The surface this binder covers is a patch of strands, flanked by loops and a stretch of helix, on the lipoyl-binding domain of glycine cleavage system H protein from Nostoc sp. It offers backbone groups for strand pairing, with nonpolar side chains close by.

Target sequence: IATIGITEFAVDQLGDVVFLELPDIGDLLTKGDTFGSIESVKAVENLNAPITGTVVERNEILVESPEAVADDPYGEGWFLKVR

Starting minibinder, 70 residues: GFYYKIRAIVDAKSPKGIDATYVIFEGEDLDDARKQAKDFIESAKEMLGDYIPSIEVELERSPSEKDLNQ

Predicted starting complex, target first:
């Protein structure tokens, strides 16, 4: 199981996050491909897959409240779990 | 037994999108988790090249529930 998210560095670059678009459980991520997007008050950026795997969990709490990624990017701010 | 988490953080400066990501590889098989982390880091170097100012790797282990009895 691998957990994917964005780093504190990425959060600092984005600013206040207002929307997070993530794939569904069962979708395949392919390393290097865009798997979703993140919208902040400054910009909309593509999310590029760091690994190849099948999505087994989405962080629905974060998708519902995307601003929370800044509070704890490495803990509660995780995006996906893949196998 | 132990449960292992290997957190691999790649801080890349790319103008084209969010490439500053982390992956946590976890499970009870340390060798498998280490291999996955190594493969991730090697792939990130290949894809991002000279855009990577830093890579951080942290290993964390915790006892599985059965074995903190001493």
């Amino acid at each position: 199981i691998a957990t994917i998210g964005i780093t504190e560095f990425a959060v600092d670059q984005l600013g206040d996050v207002v929307f997070l678009e993530l794939p569904d459980i069962g979708d395949l991520l392919t390393k290097g491909d865009t798997f979703g997007s993140i919208e902040s008050v400054k910009a909309v950026e593509n999310l590029n897959a760091p690994i190849t795997g099948t999505v087994v969990e989405r962080n629905e709490i974060l998708v519902e409240s995307p601003e929370a990624v800044a509070d704890d990017p490495y803990g509660e701010g995780w995006f996906l779990k893949v196998r | 037994g132990f449960y292992y988490k290997i957190r691999a953080i790649v801080d890349a400066k790319s103008p084209k999108g969010i490439d500053a990501t982390y992956v946590i590889f976890e499970g009870e098989d340390l060798d498998d988790a280490r291999k996955q982390a190594k493969d991730f880091i090697e792939s990130a170097k290949e894809m991002l090249g000279d855009y990577i100012p830093s890579i951080e790797v942290e290993l964390e282990r915790s006892p599985s529930e059965k074995d903190l009895n001493q």

All structures and binding outcomes here come from computation, not measurement.

At the start, the binder's second strand pairs with the target's backbone at Ile1, Thr3 and Gly5. The preceding binder loop reaches target Leu14 and Asn46, and the binder's helix lies against target Lys31, Pro50 and Ile51.

Trial 1 mutates binder Ile9 to Arg, Gly17 to Glu and Tyr22 to Asn. Once these changes are made, the binder is predicted to grip the target more loosely than the starting design does. Asn22 keeps the backbone hydrogen bond to target Gly5 but loses the tyrosine's contacts with Ile4, Thr7 and Pro73, and Arg9 also lets go of Thr7. Thinner packing may explain the loss, and the starting design stays.

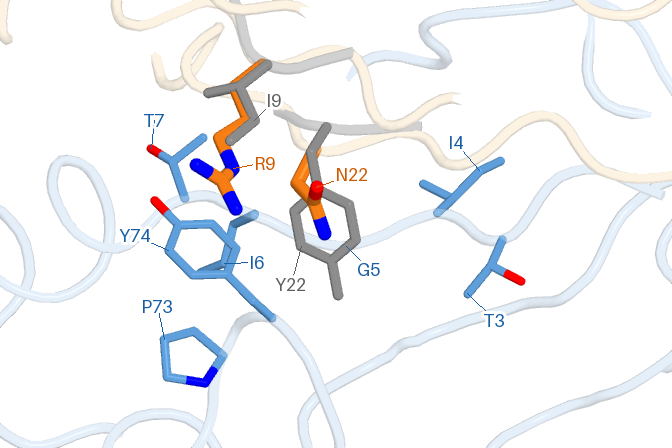
Tyr22 to Asn and Ile9 to Arg, with old side chains gray, new ones orange, and target residues including Thr7, Pro73 and Tyr74 blue. These views use one predicted model apiece and draw its polar contacts as dashes; some don't hold up in repeat predictions, and the text doesn't count them.

Trial 2 changes Asp11 to Gln, Ala12 to Met and Glu26 to Phe. This variant, set against the starting design, is a far weaker binder in the prediction. Beforehand, Asp11 hydrogen-bonds to target Thr7, and Glu26 pairs with target Ile1. The variant cannot be placed reliably on the target, so the fate of those contacts is unknown.

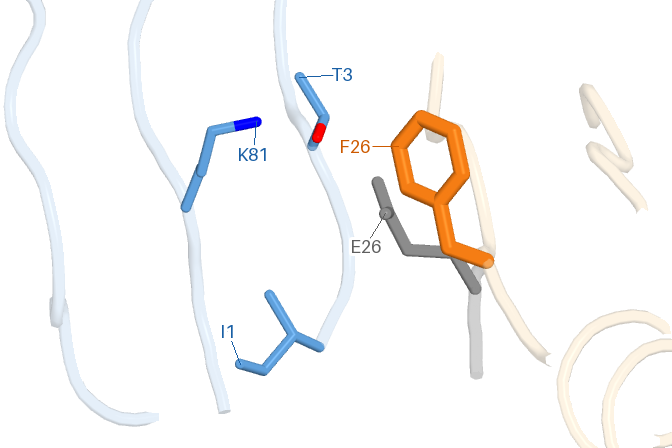
Glu26 to Phe, beside target Ile1, Thr3 and Lys81.

Trial 3 combines Ile18 to Leu, Ala20 to Asn, Ile24 to Tyr and Ser43 to Glu. Of the starting design and this variant, the better predicted binder is the starting design, by far. Ala20 originally sits against target Phe9 and Ala10, and Ser43 hydrogen-bonds to target Lys31. Larger side chains might disturb either spot, but no trustworthy bound structure emerges to show it.

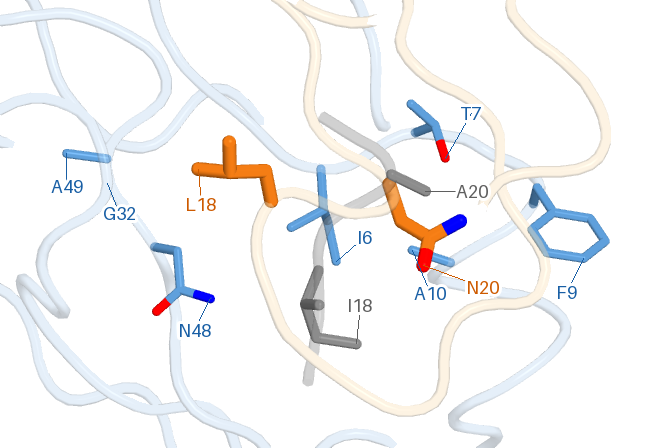
Ala20 to Asn and Ile18 to Leu, near target Thr7, Phe9, Ala10 and Asn48.

Trial 4 makes Ile24 to Ser, Phe25 to Val and Phe40 to Trp. The variant is expected to bind the target worse. Ser24 keeps its backbone bond to target Thr3, and Trp40 adds a hydrogen bond to the backbone of target Pro50. However, Val25 only grazes target Ala2, and binder Glu26 loses its hold on target Ile1, suggesting that the end of the paired strand loosens.

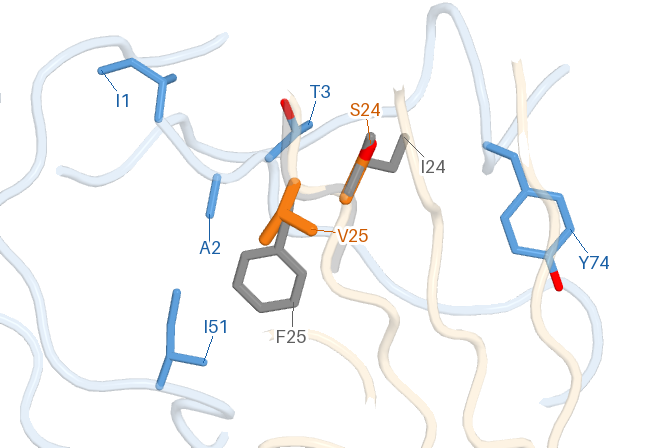
Ile24 to Ser and Phe25 to Val, with target Ile1, Ala2, Thr3 and Ile51.

Trial 5 brings Tyr22 to Trp, Ile24 to Leu, Glu46 to Ala and Leu59 to Met. Built into the starting design, these mutations tighten predicted binding. Trp22 retains the tyrosine's contacts, reaches target Thr3 and Trp78, and adds a hydrogen bond to the backbone of target Ile6. Leu24 pairs as before, while positions 46 and 59 make no lasting contact. The broader indole ring is the likeliest contributor, though it is not tested alone. All four mutations carry forward.

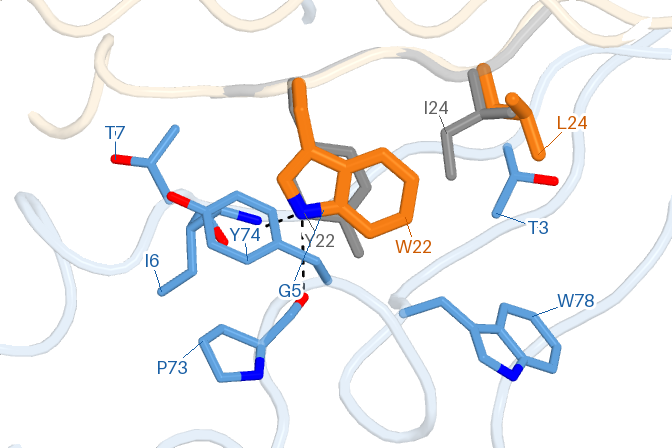
Tyr22 to Trp and Ile24 to Leu, with target Thr3, Ile6, Pro73, Tyr74 and Trp78.

Trial 6 changes Thr21 to Val, Arg34 to Met and Pro63 to Ile. Compared with the best design so far, this binder shows a gain in computed affinity. Val21, like the threonine, merely brushes target Gly5 to Thr7 and Pro50, and the other two positions have no stable target partner. The contacts do not explain the gain, but all three mutations are kept.

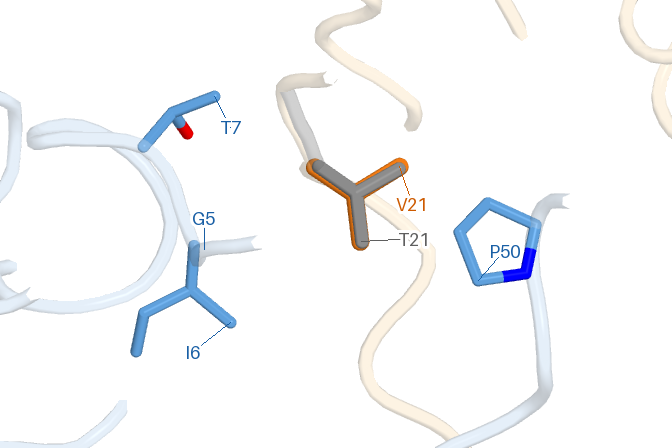
Thr21 to Val, near target Gly5, Ile6, Thr7 and Pro50.

Trial 7 mutates Val10 to His, Asp11 to Leu and Trp22 to Ser. With these in place, the binder is predicted to grip far more loosely than the best design so far. Ser22 retains only its backbone bond to target Gly5 and contact with Tyr74. Leucine cannot supply the aspartate's hydrogen bond to target Thr7, and position 10 remains marginal. Losing ring packing and a polar contact together plausibly accounts for the drop.

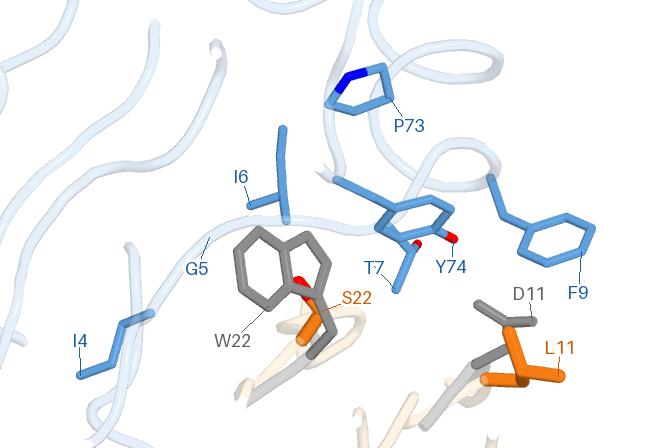
Trp22 to Ser and Asp11 to Leu, with target Gly5, Thr7, Phe9 and Tyr74.

Trial 8 combines Trp22 to Met, Val23 to Ser and Phe25 to Asn. Set against the best design so far, the variant is a much weaker predicted binder. The mutations remove the indole and put polar groups where nonpolar ones meet target Ala2, Pro50 and Ile51. That may undermine the strand's packing, although there is no dependable model of the new complex.

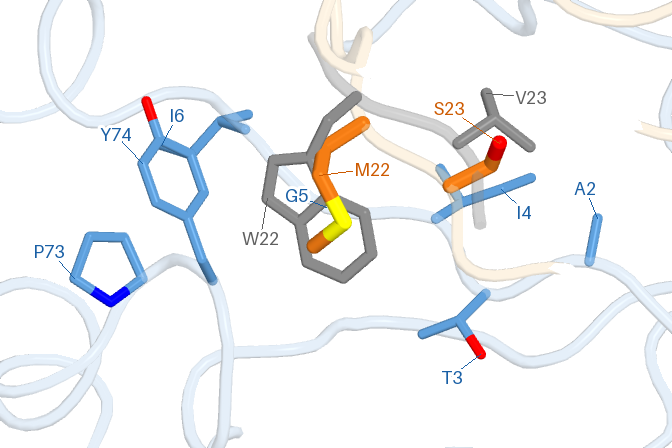
Trp22 to Met and Val23 to Ser, near target Ala2, Gly5, Pro73 and Tyr74.

Trial 9 makes Lys13 to Pro, Val21 to Thr and Pro53 to Val. Between the best design so far and this variant, the better modelled binder is the variant. Pro13 stays against target Phe9, which Val53 now skims, and Thr21 rests on target Pro50. Binder Ile9 gains packing with target Thr7 and Tyr74, and binder Ile18 a backbone bond to target Asn48, suggesting a small resettling of the interface. The three mutations are adopted.

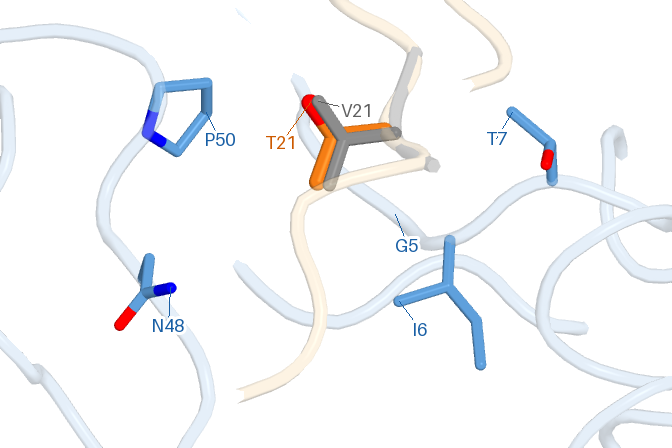
Val21 to Thr, beside target Gly5, Thr7, Asn48 and Pro50.

Trial 10 changes Tyr3 to His, Pro13 to Val and Thr21 back to Val. The variant is expected to bind better than the best design so far, and replaces it. Positions 13 and 21 still meet target Phe9 and Pro50, respectively, and His3 has no steady partner, so the contacts offer no explanation. Swaps in both directions at position 21 have now accompanied gains, which shows why one mutation cannot take credit for its group.

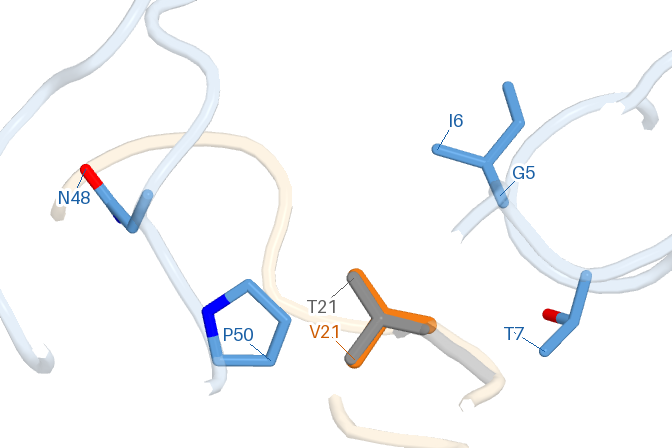
Thr21 to Val, with target Ile6, Thr7, Asn48 and Pro50.

Trial 11 brings Ala33 to Val, Val53 to Lys and Glu60 to Ser. Introduced into the best design so far, these mutations tighten computed binding, and they carry forward. None of the new side chains touches the target consistently, and position 53 gives up its faint contact with target Phe9. Again, the contacts leave the gain unexplained.

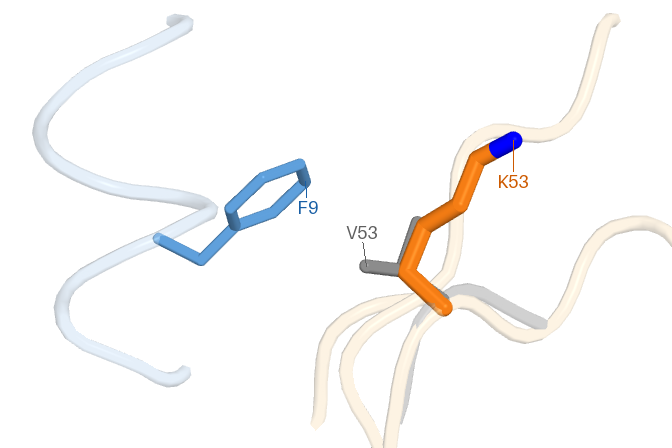
Val53 to Lys, shown with target Phe9.

Trial 12 mutates Gly17 to Lys, Ile18 to Leu and Trp22 to Asn. Compared with the best design so far, this binder shows essentially no change in predicted affinity, and it is not adopted. Asn22 sheds most of the indole's packing but keeps hydrogen bonds to target Gly5 and Ile6. Meanwhile, Leu18 adds packing against target Ile6 and Ala10, and the Lys17 backbone bonds to target Glu45, although loop bonds to target Asn46 and Asn48 disappear. The new loop contacts may offset the missing ring.

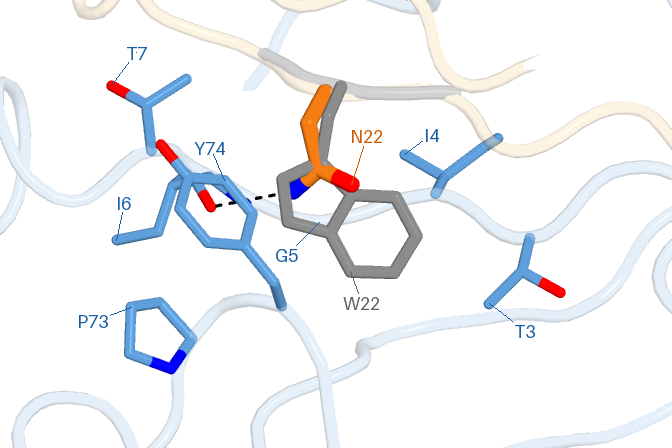
Trp22 to Asn, among target Gly5, Ile6, Pro73 and Tyr74.

Trial 13 combines Asp11 to Thr, Ile18 to Asn and Ser43 to Tyr. Once they are made, the modelled grip is far looser than that of the best design so far. Ile18 lies against target Leu14, Glu45 and Leu47 and pairs with Asn46, whereas Asn18 only grazes target Gln13. A polar amide probably suits this leucine patch poorly. Thr11 also loses the hydrogen bond to target Thr7, and Tyr43 trades one with target Lys31 for one with Gly32.

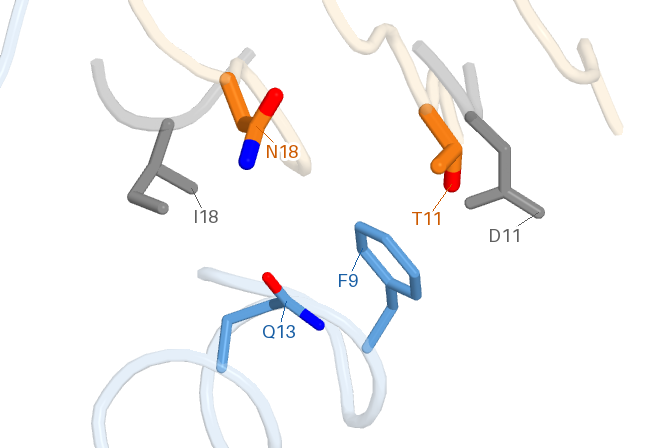
Ile18 to Asn and Asp11 to Thr near target Phe9 and Gln13, with the old binder laid onto the new pose.

Trial 14 makes Ile9 to Arg, Gly17 to Lys, Val21 to Trp and Val33 to Leu. The variant is predicted to bind worse than the best design so far. Trp21 reaches well beyond target Pro50, to residues including Phe35, Leu47 and Phe79, but the binder's loop loses its hydrogen bonds to target Asn46 and Asn48. The bulky ring may displace that loop, so wider packing need not mean a better design.

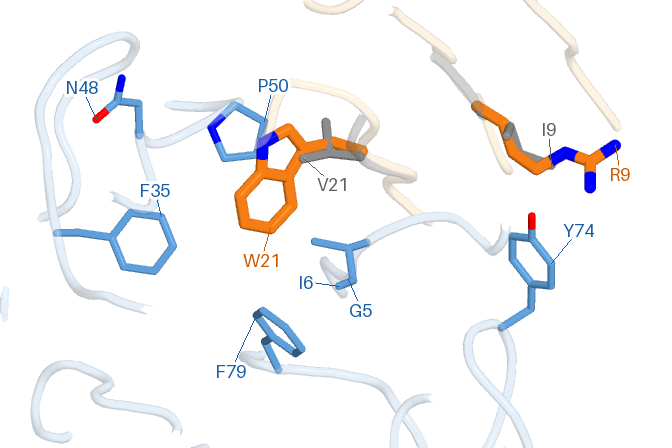
Val21 to Trp and Ile9 to Arg, with target Phe35, Pro50, Tyr74 and Phe79.

Trial 15 changes Ala20 to Ile, Val21 to Ser and Leu24 to Val. Placed in the best design so far, these mutations greatly loosen predicted binding. Ile20 leaves the alanine's place at target Thr7 and Ala10 for Phe35, Leu47 and Phe79, while Ser21 pairs with target Gly5, previously the partner of binder Trp22. Binder Arg7 loses target Tyr74, and binder Asp11 its bond to target Thr7. Part of the strand appears to slip out of register.

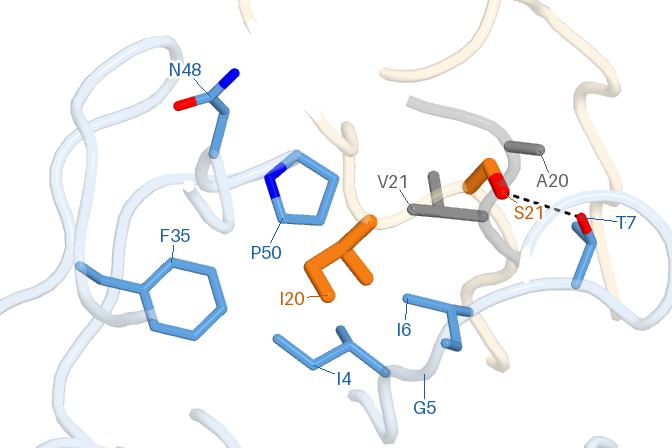
Ala20 to Ile and Val21 to Ser near target Gly5, Thr7, Phe35 and Asn48, with the old binder laid onto the new pose.

The best design overall comes from trial 11 and is predicted to bind far better than the start: GFHYKIRAIVDAVSPKGIDAVWVLFEGEDLDDVMKQAKDFIESAKAMLGDYIKSIEVEMSRSISEKDLNQ

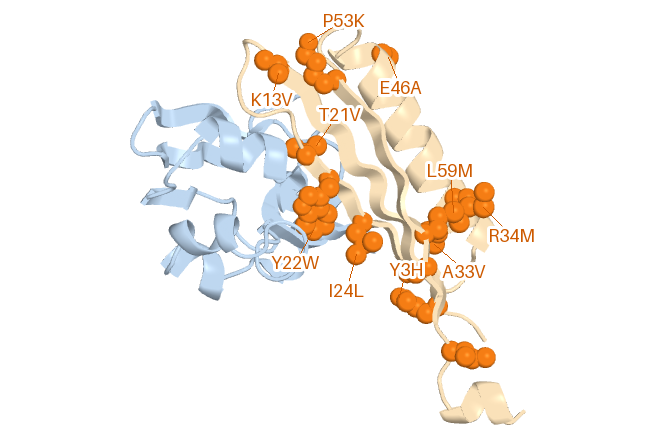
The final complex, with the target pale blue, the binder pale orange and side chains that differ from the start as orange spheres.

The predictions favor a binder whose backbone at positions 20, 22, 24 and 26 pairs with target Thr7, Gly5, Thr3 and Ile1. At position 22 they favor tryptophan, spreading toward target Pro73, Tyr74 and Trp78, although asparagine is tolerated alongside Lys17 and Leu18. Position 18 suits a branched nonpolar side chain against target Leu14 and Leu47, position 20 a small alanine, and position 21 valine or threonine. The best design also keeps Asp11 bonded to target Thr7, and nonpolar Val23, Phe25 and Phe40 over the target's Ala2, Pro50 and Ile51.

The changes to avoid, each seen only in combination with others, are added bulk at binder position 20 or 21, polar residues at 18, 23 or 25, and replacement of Asp11. Extra packing is not favored when it comes at the cost of strand register or the loop's hydrogen bonds.